The target is the large ribosomal subunit protein bL21c from Rhodymeniophycidae, a group of red algae. The site is a mostly hydrophobic patch of strands with a loop at its edge, and the binder is a 124-residue nanobody.

Target sequence: MTYAVLDVSGTQIIVESGKFYDVNHLNANPGDIVHLNRVLFLKGDDNYLVGKPCINSVHVKAIILKHFNNNKVTVFKFKRKKNSRLKKGHRQKLTRIFIQDIIS

Starting nanobody: EVQLLESGGGEVQPGGSLRLSCAASGFDFYVFANSWYRQAPGKQREWVSTIKDDGSTKYAESVKGRFTISRDNAKNTLYLQMSSLRAEDTAVYYCATRPDYYTDYGDISRAYYWGQGTLVTVKP

The predicted pose of the binder on its target:
């Protein structure tokens, strides 16, 4: 079983070929094939590679599936006790990617 | 390794029915649009039907009402139920995996993966 640890859009994820993942927004169009080259760790069948911080010889080929927002709303339980409101809404822009190949 | 493998083709009389299958392996194919195409001898490959990642379906006008596309995500398998078959339906049928948001189904260059094809013959 082969997997890689990527640094994608500021977060680290563990990926396998043929799987999809939701990451922070990537500036690419749905349907595009992109090459992700910030590979921190690669586990092969009998071996592994560790990046310093990235492994220069490895990249990941991914398909951009879609973009979407992950909206969070903080519950206003305190508004019943005093006249205050939560001023923050947080929208996390996400991109779904499909891992086509891990290329070394 | 990604593979698409069609089956279910054969000979049938006009008015008959066939069910084609396309078994996908090595990926969760349901996150894409999945389509059937067909190619008669000497003709260009033409679009037949598509099922999108949300389950919605589209059909070429020539097959609407006679063909039904479906998929079983647990079996990683795409189907085409063909009924009321006609001589002009004779072709090699291919399954393909495509971008979900790209709706020009006639542009086959956008497909990521293709199967090998299965022959359907409707005898006159």
């Amino acid at each position: 079983m082969t997997y890689a640890v990527l640094d994608v859009s500021g977060t680290q994820i563990i990926v396998e070929s043929g799987k999809f993942y939701d990451v922070n927004h990537l500036n690419a169009n749905p349907g595009d094939i992109v090459h992700l080259n910030r590979v921190l760790f690669l586990k092969g069948d009998d071996n592994y590679l560790v990046g310093k911080p990235c492994i220069n010889s490895v990249h990941v080929k991914a398909i951009i599936l879609k973009h979407f927002n992950n909206n969070k709303v903080t519950v206003f339980k305190f508004k019943r006790k005093k006249n205050s409101r939560l001023k923050k809404g947080h929208r996390q822009k996400l991109t779904r990617i499909f891992i086509q190949d891990i290329i070394s | 390794e990604v593979q698409l493998l069609e089956s279910g083709g054969g000979e049938v009389q006009p008015g008959g029915s066939l069910r084609l299958s396309c078994a996908a392996s090595g990926f969760d194919f349901y996150v894409f649009a999945n389509s059937w195409y067909r190619q008669a001898p000497g003709k260009q490959r033409e679009w037949v039907s598509t099922i999108k990642d949300d389950g919605s379906t589209k059909y070429a006008e020539s097959v609407k009402g006679r063909f039904t596309i479906s998929r079983d995500n647990a079996k990683n398998t795409l189907y085409l139920q063909m009924s009321s078959l006609r001589a002009e339906d004779t072709a090699v049928y291919y399954c393909a995996t495509r971008p979900d948001y790209y709706t020009d189904y006639g542009d086959i260059s956008r497909a990521y993966y293709w199967g090998q094809g299965t022959l359907v013959t409707v005898k006159p």

Numbering runs sequentially along each chain, not by an antibody scheme. All structures here are computed, and each outcome comes from comparing predicted interfaces, not from measurement.

At the start, the nanobody's CDR1 lays F27, V31 and F32 across target G18, F20, I63, L65 and F98. In CDR3, Y101 rests on target P30, Y112 hydrogen bonds to the backbone of target G31, and Y113 hydrogen bonds to target Q100.

## Design 1: D28P, V31I, Y112F

In CDR1, D28 grazes target G18 and F20, while V31 sits on target F20 and L65. Besides its hydrogen bond, Y112 lies against target I33 and I63. Should the binder carry these swaps, its predicted affinity will fall sharply.

No reliable pose emerges. Phenylalanine lacks tyrosine's hydroxyl, so a lost bond to target G31 is a plausible cause, though the three swaps can't be separated.

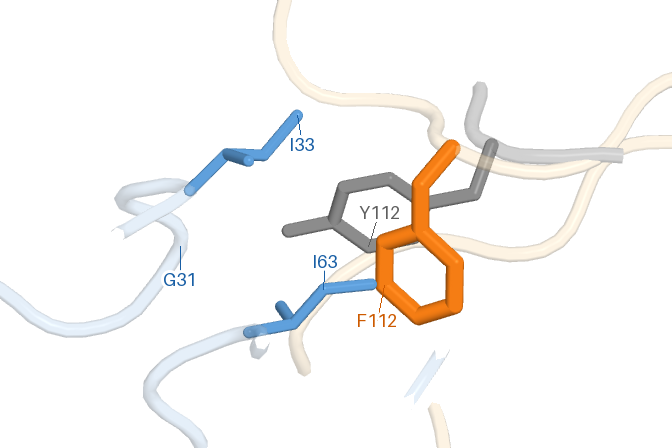
Y112F beside target G31, I33 and I63, with the old side chain gray, the new one orange and target residues blue. Here and below, any dashes link polar atoms that lie close in one sampled model; the description keeps to bonds found in a majority of the models.

## Design 2: Y30H, V31I, Y101F

Y30 in CDR1 only brushes target F20, V31 covers target F20 and L65, and Y101 leans on target P30. Under these swaps, modelled affinity goes down.

The binder can't be placed with confidence, so contacts offer no explanation. V31I is shared with design 1, and its extra carbon may fit poorly.

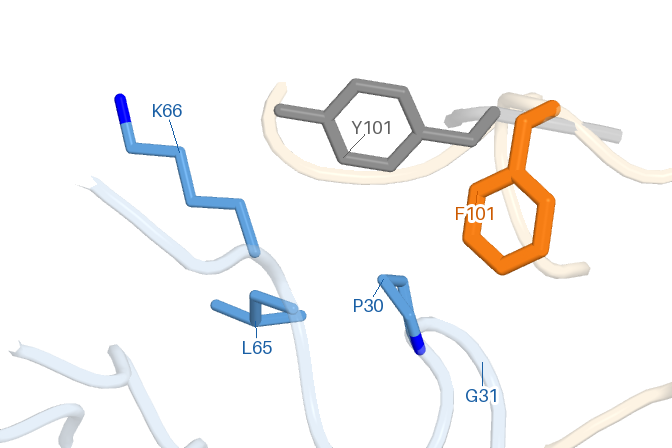
Y101F near target P30, G31, L65 and K66.

## Design 3: F32W, P99A, Y112L

F32 nestles among target I63, L65 and F98, P99 in CDR3 has no lasting contact, and Y112 engages target G31, I33 and I63. This variant is predicted to bind less strongly than the running best, still the starting nanobody.

W32 keeps the same partners, A99 reaches target L65, and binder D53 gains a salt bridge to target K66. However, L112 retains only target I63, and Y101 leaves target P30. Those losses seem to outweigh the gains.

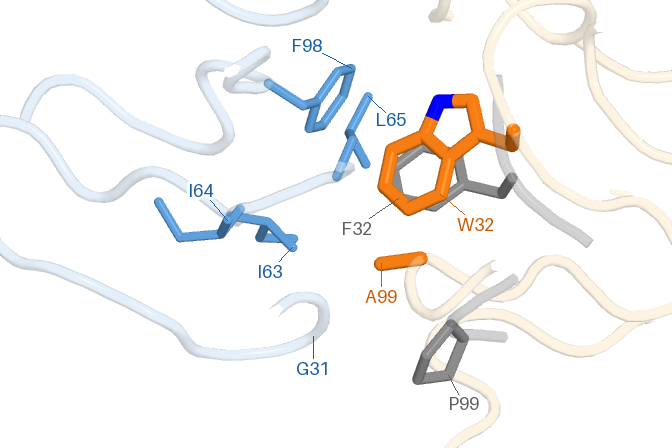
F32W and P99A with target G31, I63, L65 and F98.

## Design 4: G26T, K52N, G106E

G26 in CDR1 skims target G18, while K52 in CDR2 and G106 in CDR3 make no consistent contact. Given these swaps, computed binding rises, and this becomes the running best.

T26 just brushes target S17 and G18, and N52 and E106 still have no steady partner. The new hydrogen bonds are elsewhere: binder D28 pairs backbone to backbone with target G18, and binder Y102 reaches the backbone of target P30. The benefit may come indirectly from how the loops settle.

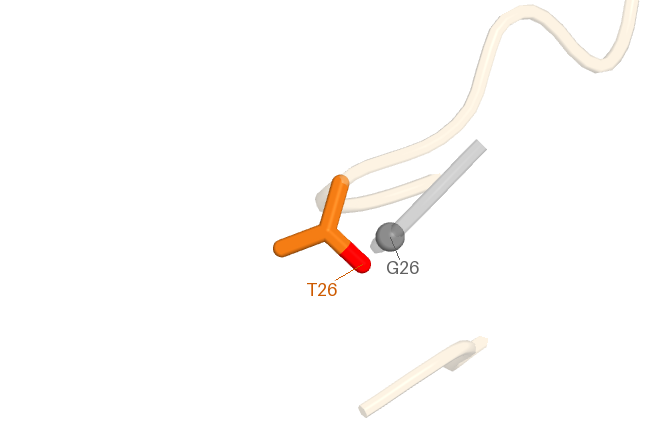
G26T, with no target residue near enough to draw.

## Design 5: T26G, P99V

T26 lightly touches target S17 and G18, and P99 now grazes target G31. Should the binder return to glycine at 26 and take valine at 99, its affinity is expected to rise. Both swaps carry forward.

V99 fits against target P30, G31 and L65, while G26 only skims target G18. The two hydrogen bonds from design 4 disappear, as does packing between D28 and target F20. A compact, branched hydrophobe bridging the target's loop and strand probably more than repays them.

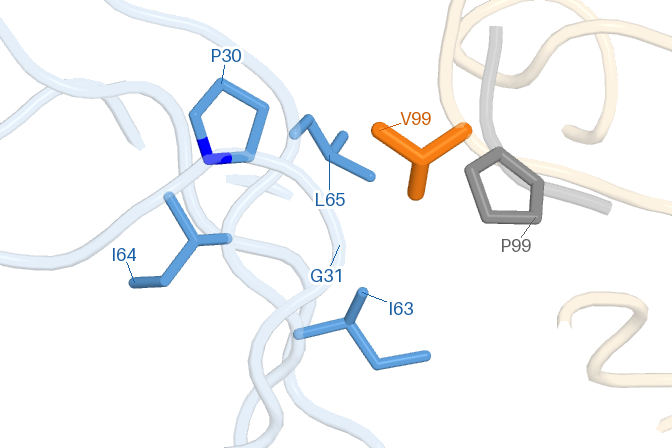
P99V among target P30, G31, I63 and L65.

## Design 6: D28P, T103S, A111V

D28 is in marginal contact with target G18 and F20, and T103 and A111 in CDR3 have no regular partners. Under these swaps, predicted affinity goes up, making this the running best.

P28 rests on target F20. Y101 adds packing and a hydrogen bond with target N29, and binder R110 settles against target G31, although F27 leaves target G18. Proline's nonpolar ring should suit an aromatic neighbour better than a carboxylate does, but the CDR3 swaps may share the credit.

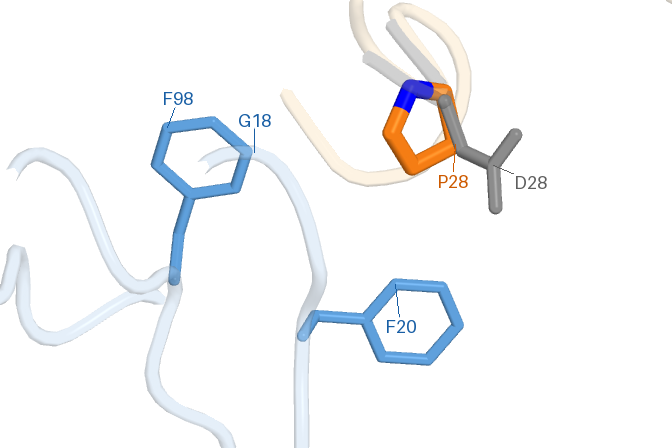
D28P beside target G18, F20 and F98.

## Design 7: F32I, R110E, Y112I

F32 covers target I63, L65 and F98, R110 touches target G31 and forms a salt bridge with target D32, and Y112 holds target G31, I33 and I63. This variant is modelled as binding far less strongly than the running best.

There is no credible pose. Glutamate would face a like charge at target D32, and the isoleucines give up two aromatic rings and a hydroxyl, any of which could matter.

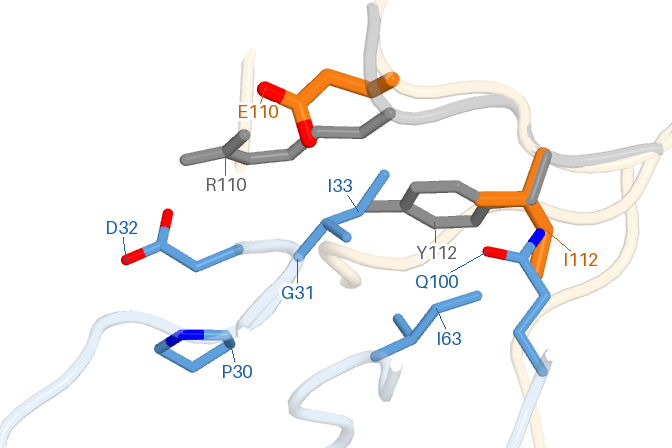
Y112I and R110E laid onto the earlier design's pose, near target G31, D32, I33 and I63.

## Design 8: G26A, D100E, Y113L

G26 skims target G18, D100 in CDR3 brushes target P30, and Y113 by now lies against target F98. Given these swaps, predicted binding drops steeply.

The placement is too uncertain to read contacts from. Y113 has the most substantial contact of the three, so losing its ring against an aromatic partner is a reasonable suspect.

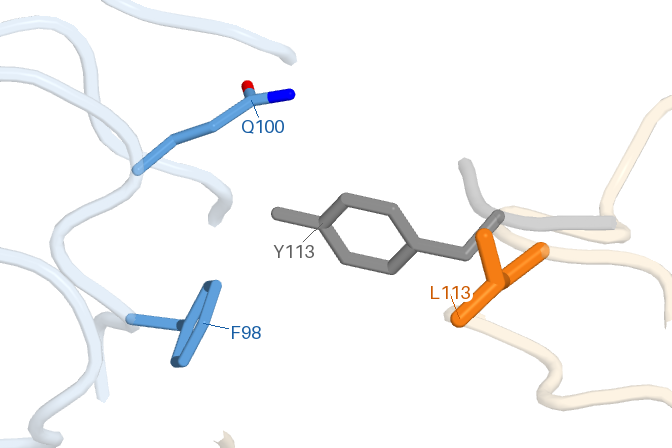
Y113L next to target F98 and Q100.

## Design 9: G26S, Y101V, Y112N

G26 borders target G18, Y101 engages target N29 and P30, and Y112 spans target G31, I33 and I63. Should the binder carry these swaps, its computed affinity will fall a long way.

No dependable pose results. Valine can't make Y101's side-chain hydrogen bond, and asparagine is short and polar for a pair of isoleucines, so CDR3 probably loses its hold in two places.

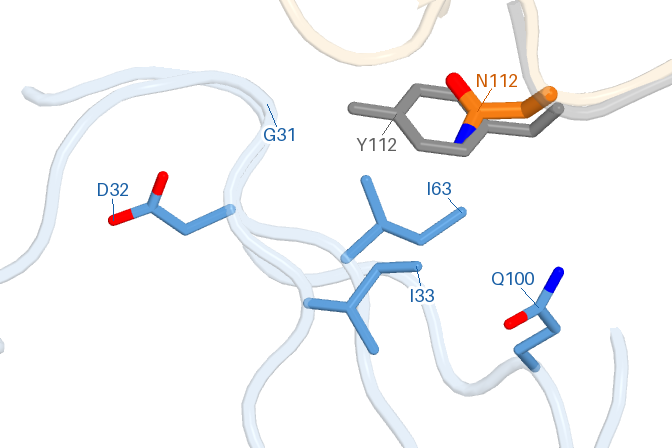
Y112N overlaid on the earlier design's pose, with target G31, I33 and I63.

## Design 10: P28E, V31Y, Y112D

P28 and V31 share target F20, V31 also meets target L65, and Y112 occupies its spot on target G31, I33 and I63. Under these swaps, expected affinity goes down sharply.

The complex has no convincing arrangement. Two carboxylates would land on largely nonpolar surface, where shedding water is costly, and tyrosine may be too bulky at 31.

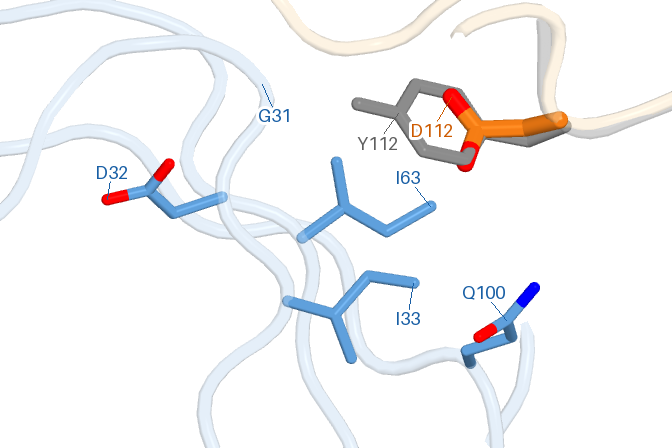
Y112D placed on the earlier design's pose, by target G31, D32, I33 and I63.

## Design 11: V99P, S103T

V99 contacts target P30, G31 and L65, whereas S103 has no stable partner. With both starting residues restored, the variant is predicted to bind much less strongly than the running best.

It yields no trustworthy pose. Read alongside design 5, this suggests that valine's packing matters, although position 99 never changes alone.

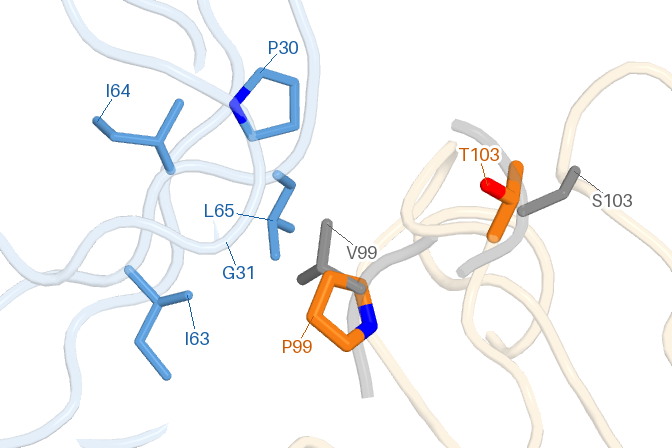
V99P and S103T, with target P30, G31, I63 and L65.

## Design 12: G26S, P28G, Y113H

G26 grazes target G18, P28 sits on target F20, and Y113 on target F98. Given these swaps, modelled binding drops heavily.

The pose is uncertain. Glycine would remove proline's contact and loosen CDR1, while the smaller, more polar histidine may cover target F98 less well.

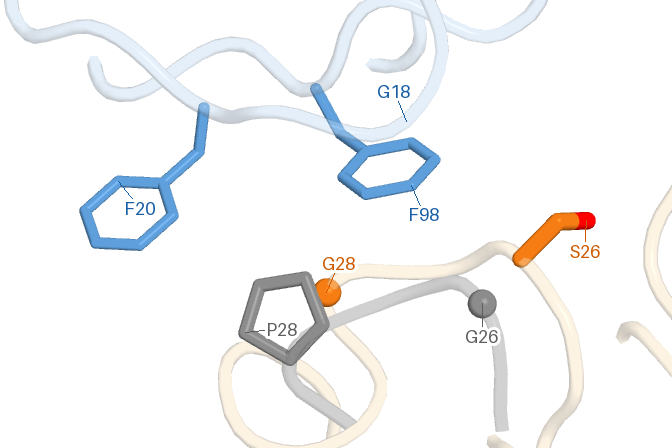
P28G and G26S near target G18, F20 and F98.

## Design 13: P28T, V31I, Y112F

P28 touches target F20, V31 touches target F20 and L65, and Y112 combines packing on target G31, I33 and I63 with its hydrogen bond. Should the binder take these swaps, its predicted affinity will fall sharply.

All three new residues keep their packing partners, but F112 has no bond to the backbone of target G31. Y101 also loses target N29, and R110 comes off target G31. The hydroxyl may help hold CDR3 against this edge of the site, though the CDR1 swaps could contribute.

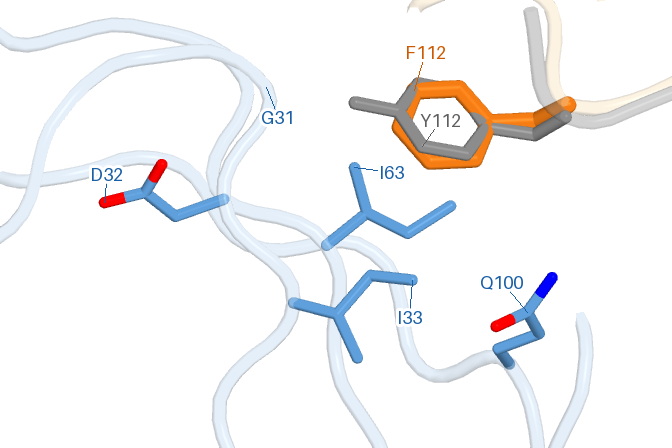
Y112F facing target G31, D32, I33 and I63.

## Design 14: G26Y, V99L, Y112E

G26 scarcely reaches target G18, V99 lies on target P30, G31 and L65, and Y112 on target G31, I33 and I63. Under these swaps, computed affinity goes far down.

No pose is well supported. Glutamate would bring charge to a hydrophobic spot near acidic target D32, and the larger residues at 26 and 99 might crowd the interface.

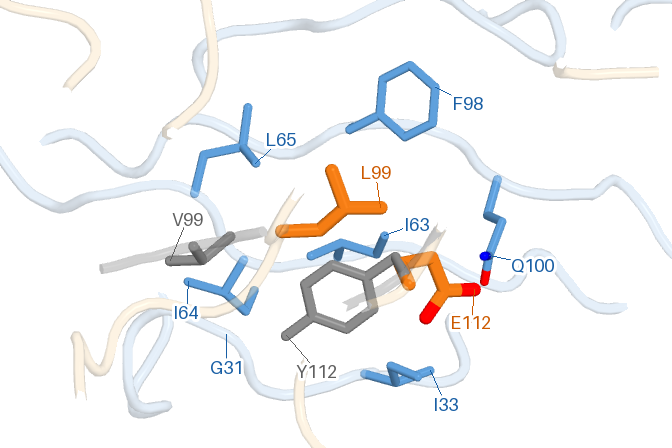
V99L and Y112E laid onto the earlier design's pose, with target G31, I33, I63 and L65.

## Design 15: F32L, Y102S, Y112F

F32 rests on target I63, L65 and F98, Y102 has no persistent contact, and Y112 bonds to target G31 while covering target I33 and I63. This variant is expected to bind far more weakly than the running best.

New contacts can't be assigned reliably. The missing hydroxyl at 112 is again a candidate, along with the smaller side chain at 32.

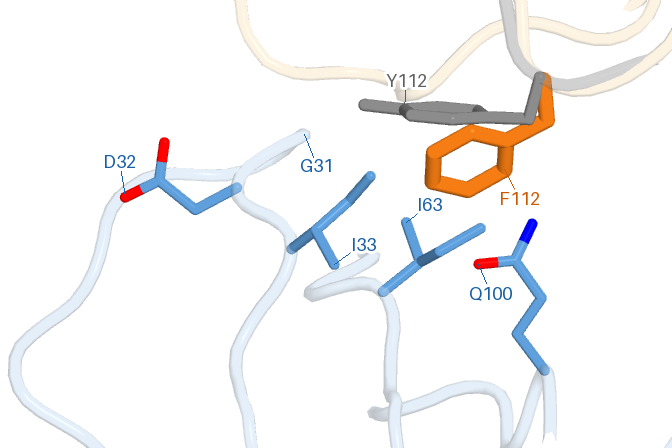
Y112F superimposed on the earlier design's pose, beside target G31, I33 and I63.

## Design 16: V31A, R110L

V31 meets target F20 and L65, and R110 leans on target G31 while pairing with target D32. Given these swaps, predicted binding drops a great deal.

There is no secure pose, even with Y112 intact. Alanine probably underfills the hydrophobic contact, and leucine cannot form the salt bridge.

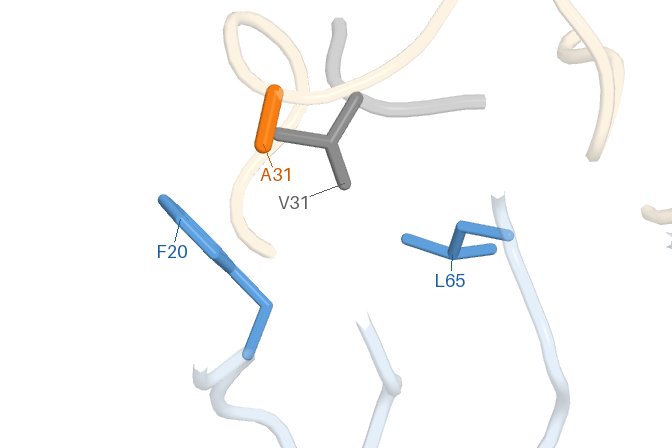
V31A beside target F20 and L65.

## The overall best and what the target wants

Design 6 comes out best, carrying D28P, K52N, P99V, T103S, G106E and A111V. It is predicted to bind far better than the start, with moderate confidence in the modelled interface.

Final nanobody: EVQLLESGGGEVQPGGSLRLSCAASGFPFYVFANSWYRQAPGKQREWVSTINDDGSTKYAESVKGRFTISRDNAKNTLYLQMSSLRAEDTAVYYCATRVDYYSDYEDISRVYYWGQGTLVTVKP

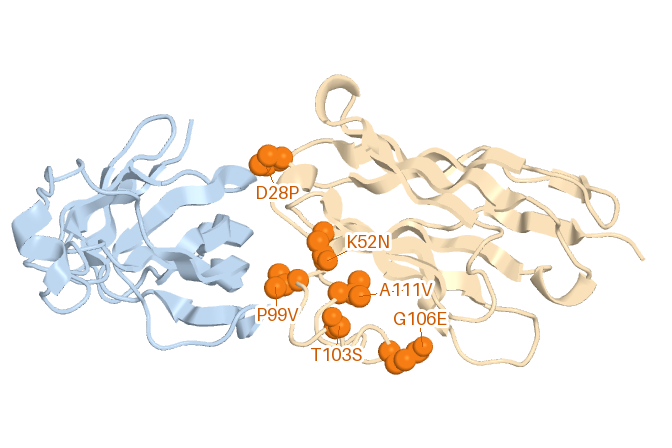
The whole final complex, with the target pale blue, the binder pale orange and side chains that differ from the start as orange spheres.

The predictions favor nonpolar cover for target F20, I63, L65 and F98: aromatic rings at binder positions 27, 32 and 113, proline at 28, and compact valines at 31 and 99. Around that core they favor specific polar partners, with Y112 bonding to the backbone of target G31, Y101 to target N29, R110 pairing with target D32, and D53 with target K66.

They disfavor designs that put charge on the hydrophobic patch, resize V31 or F32, or remove the positive charge at 110. Every design that replaces Y112 fares worse, even with phenylalanine. Since the swaps always come in groups, these are inferences about each position, but together they favor keeping close hydrophobic packing along with the polar bonds at its rim.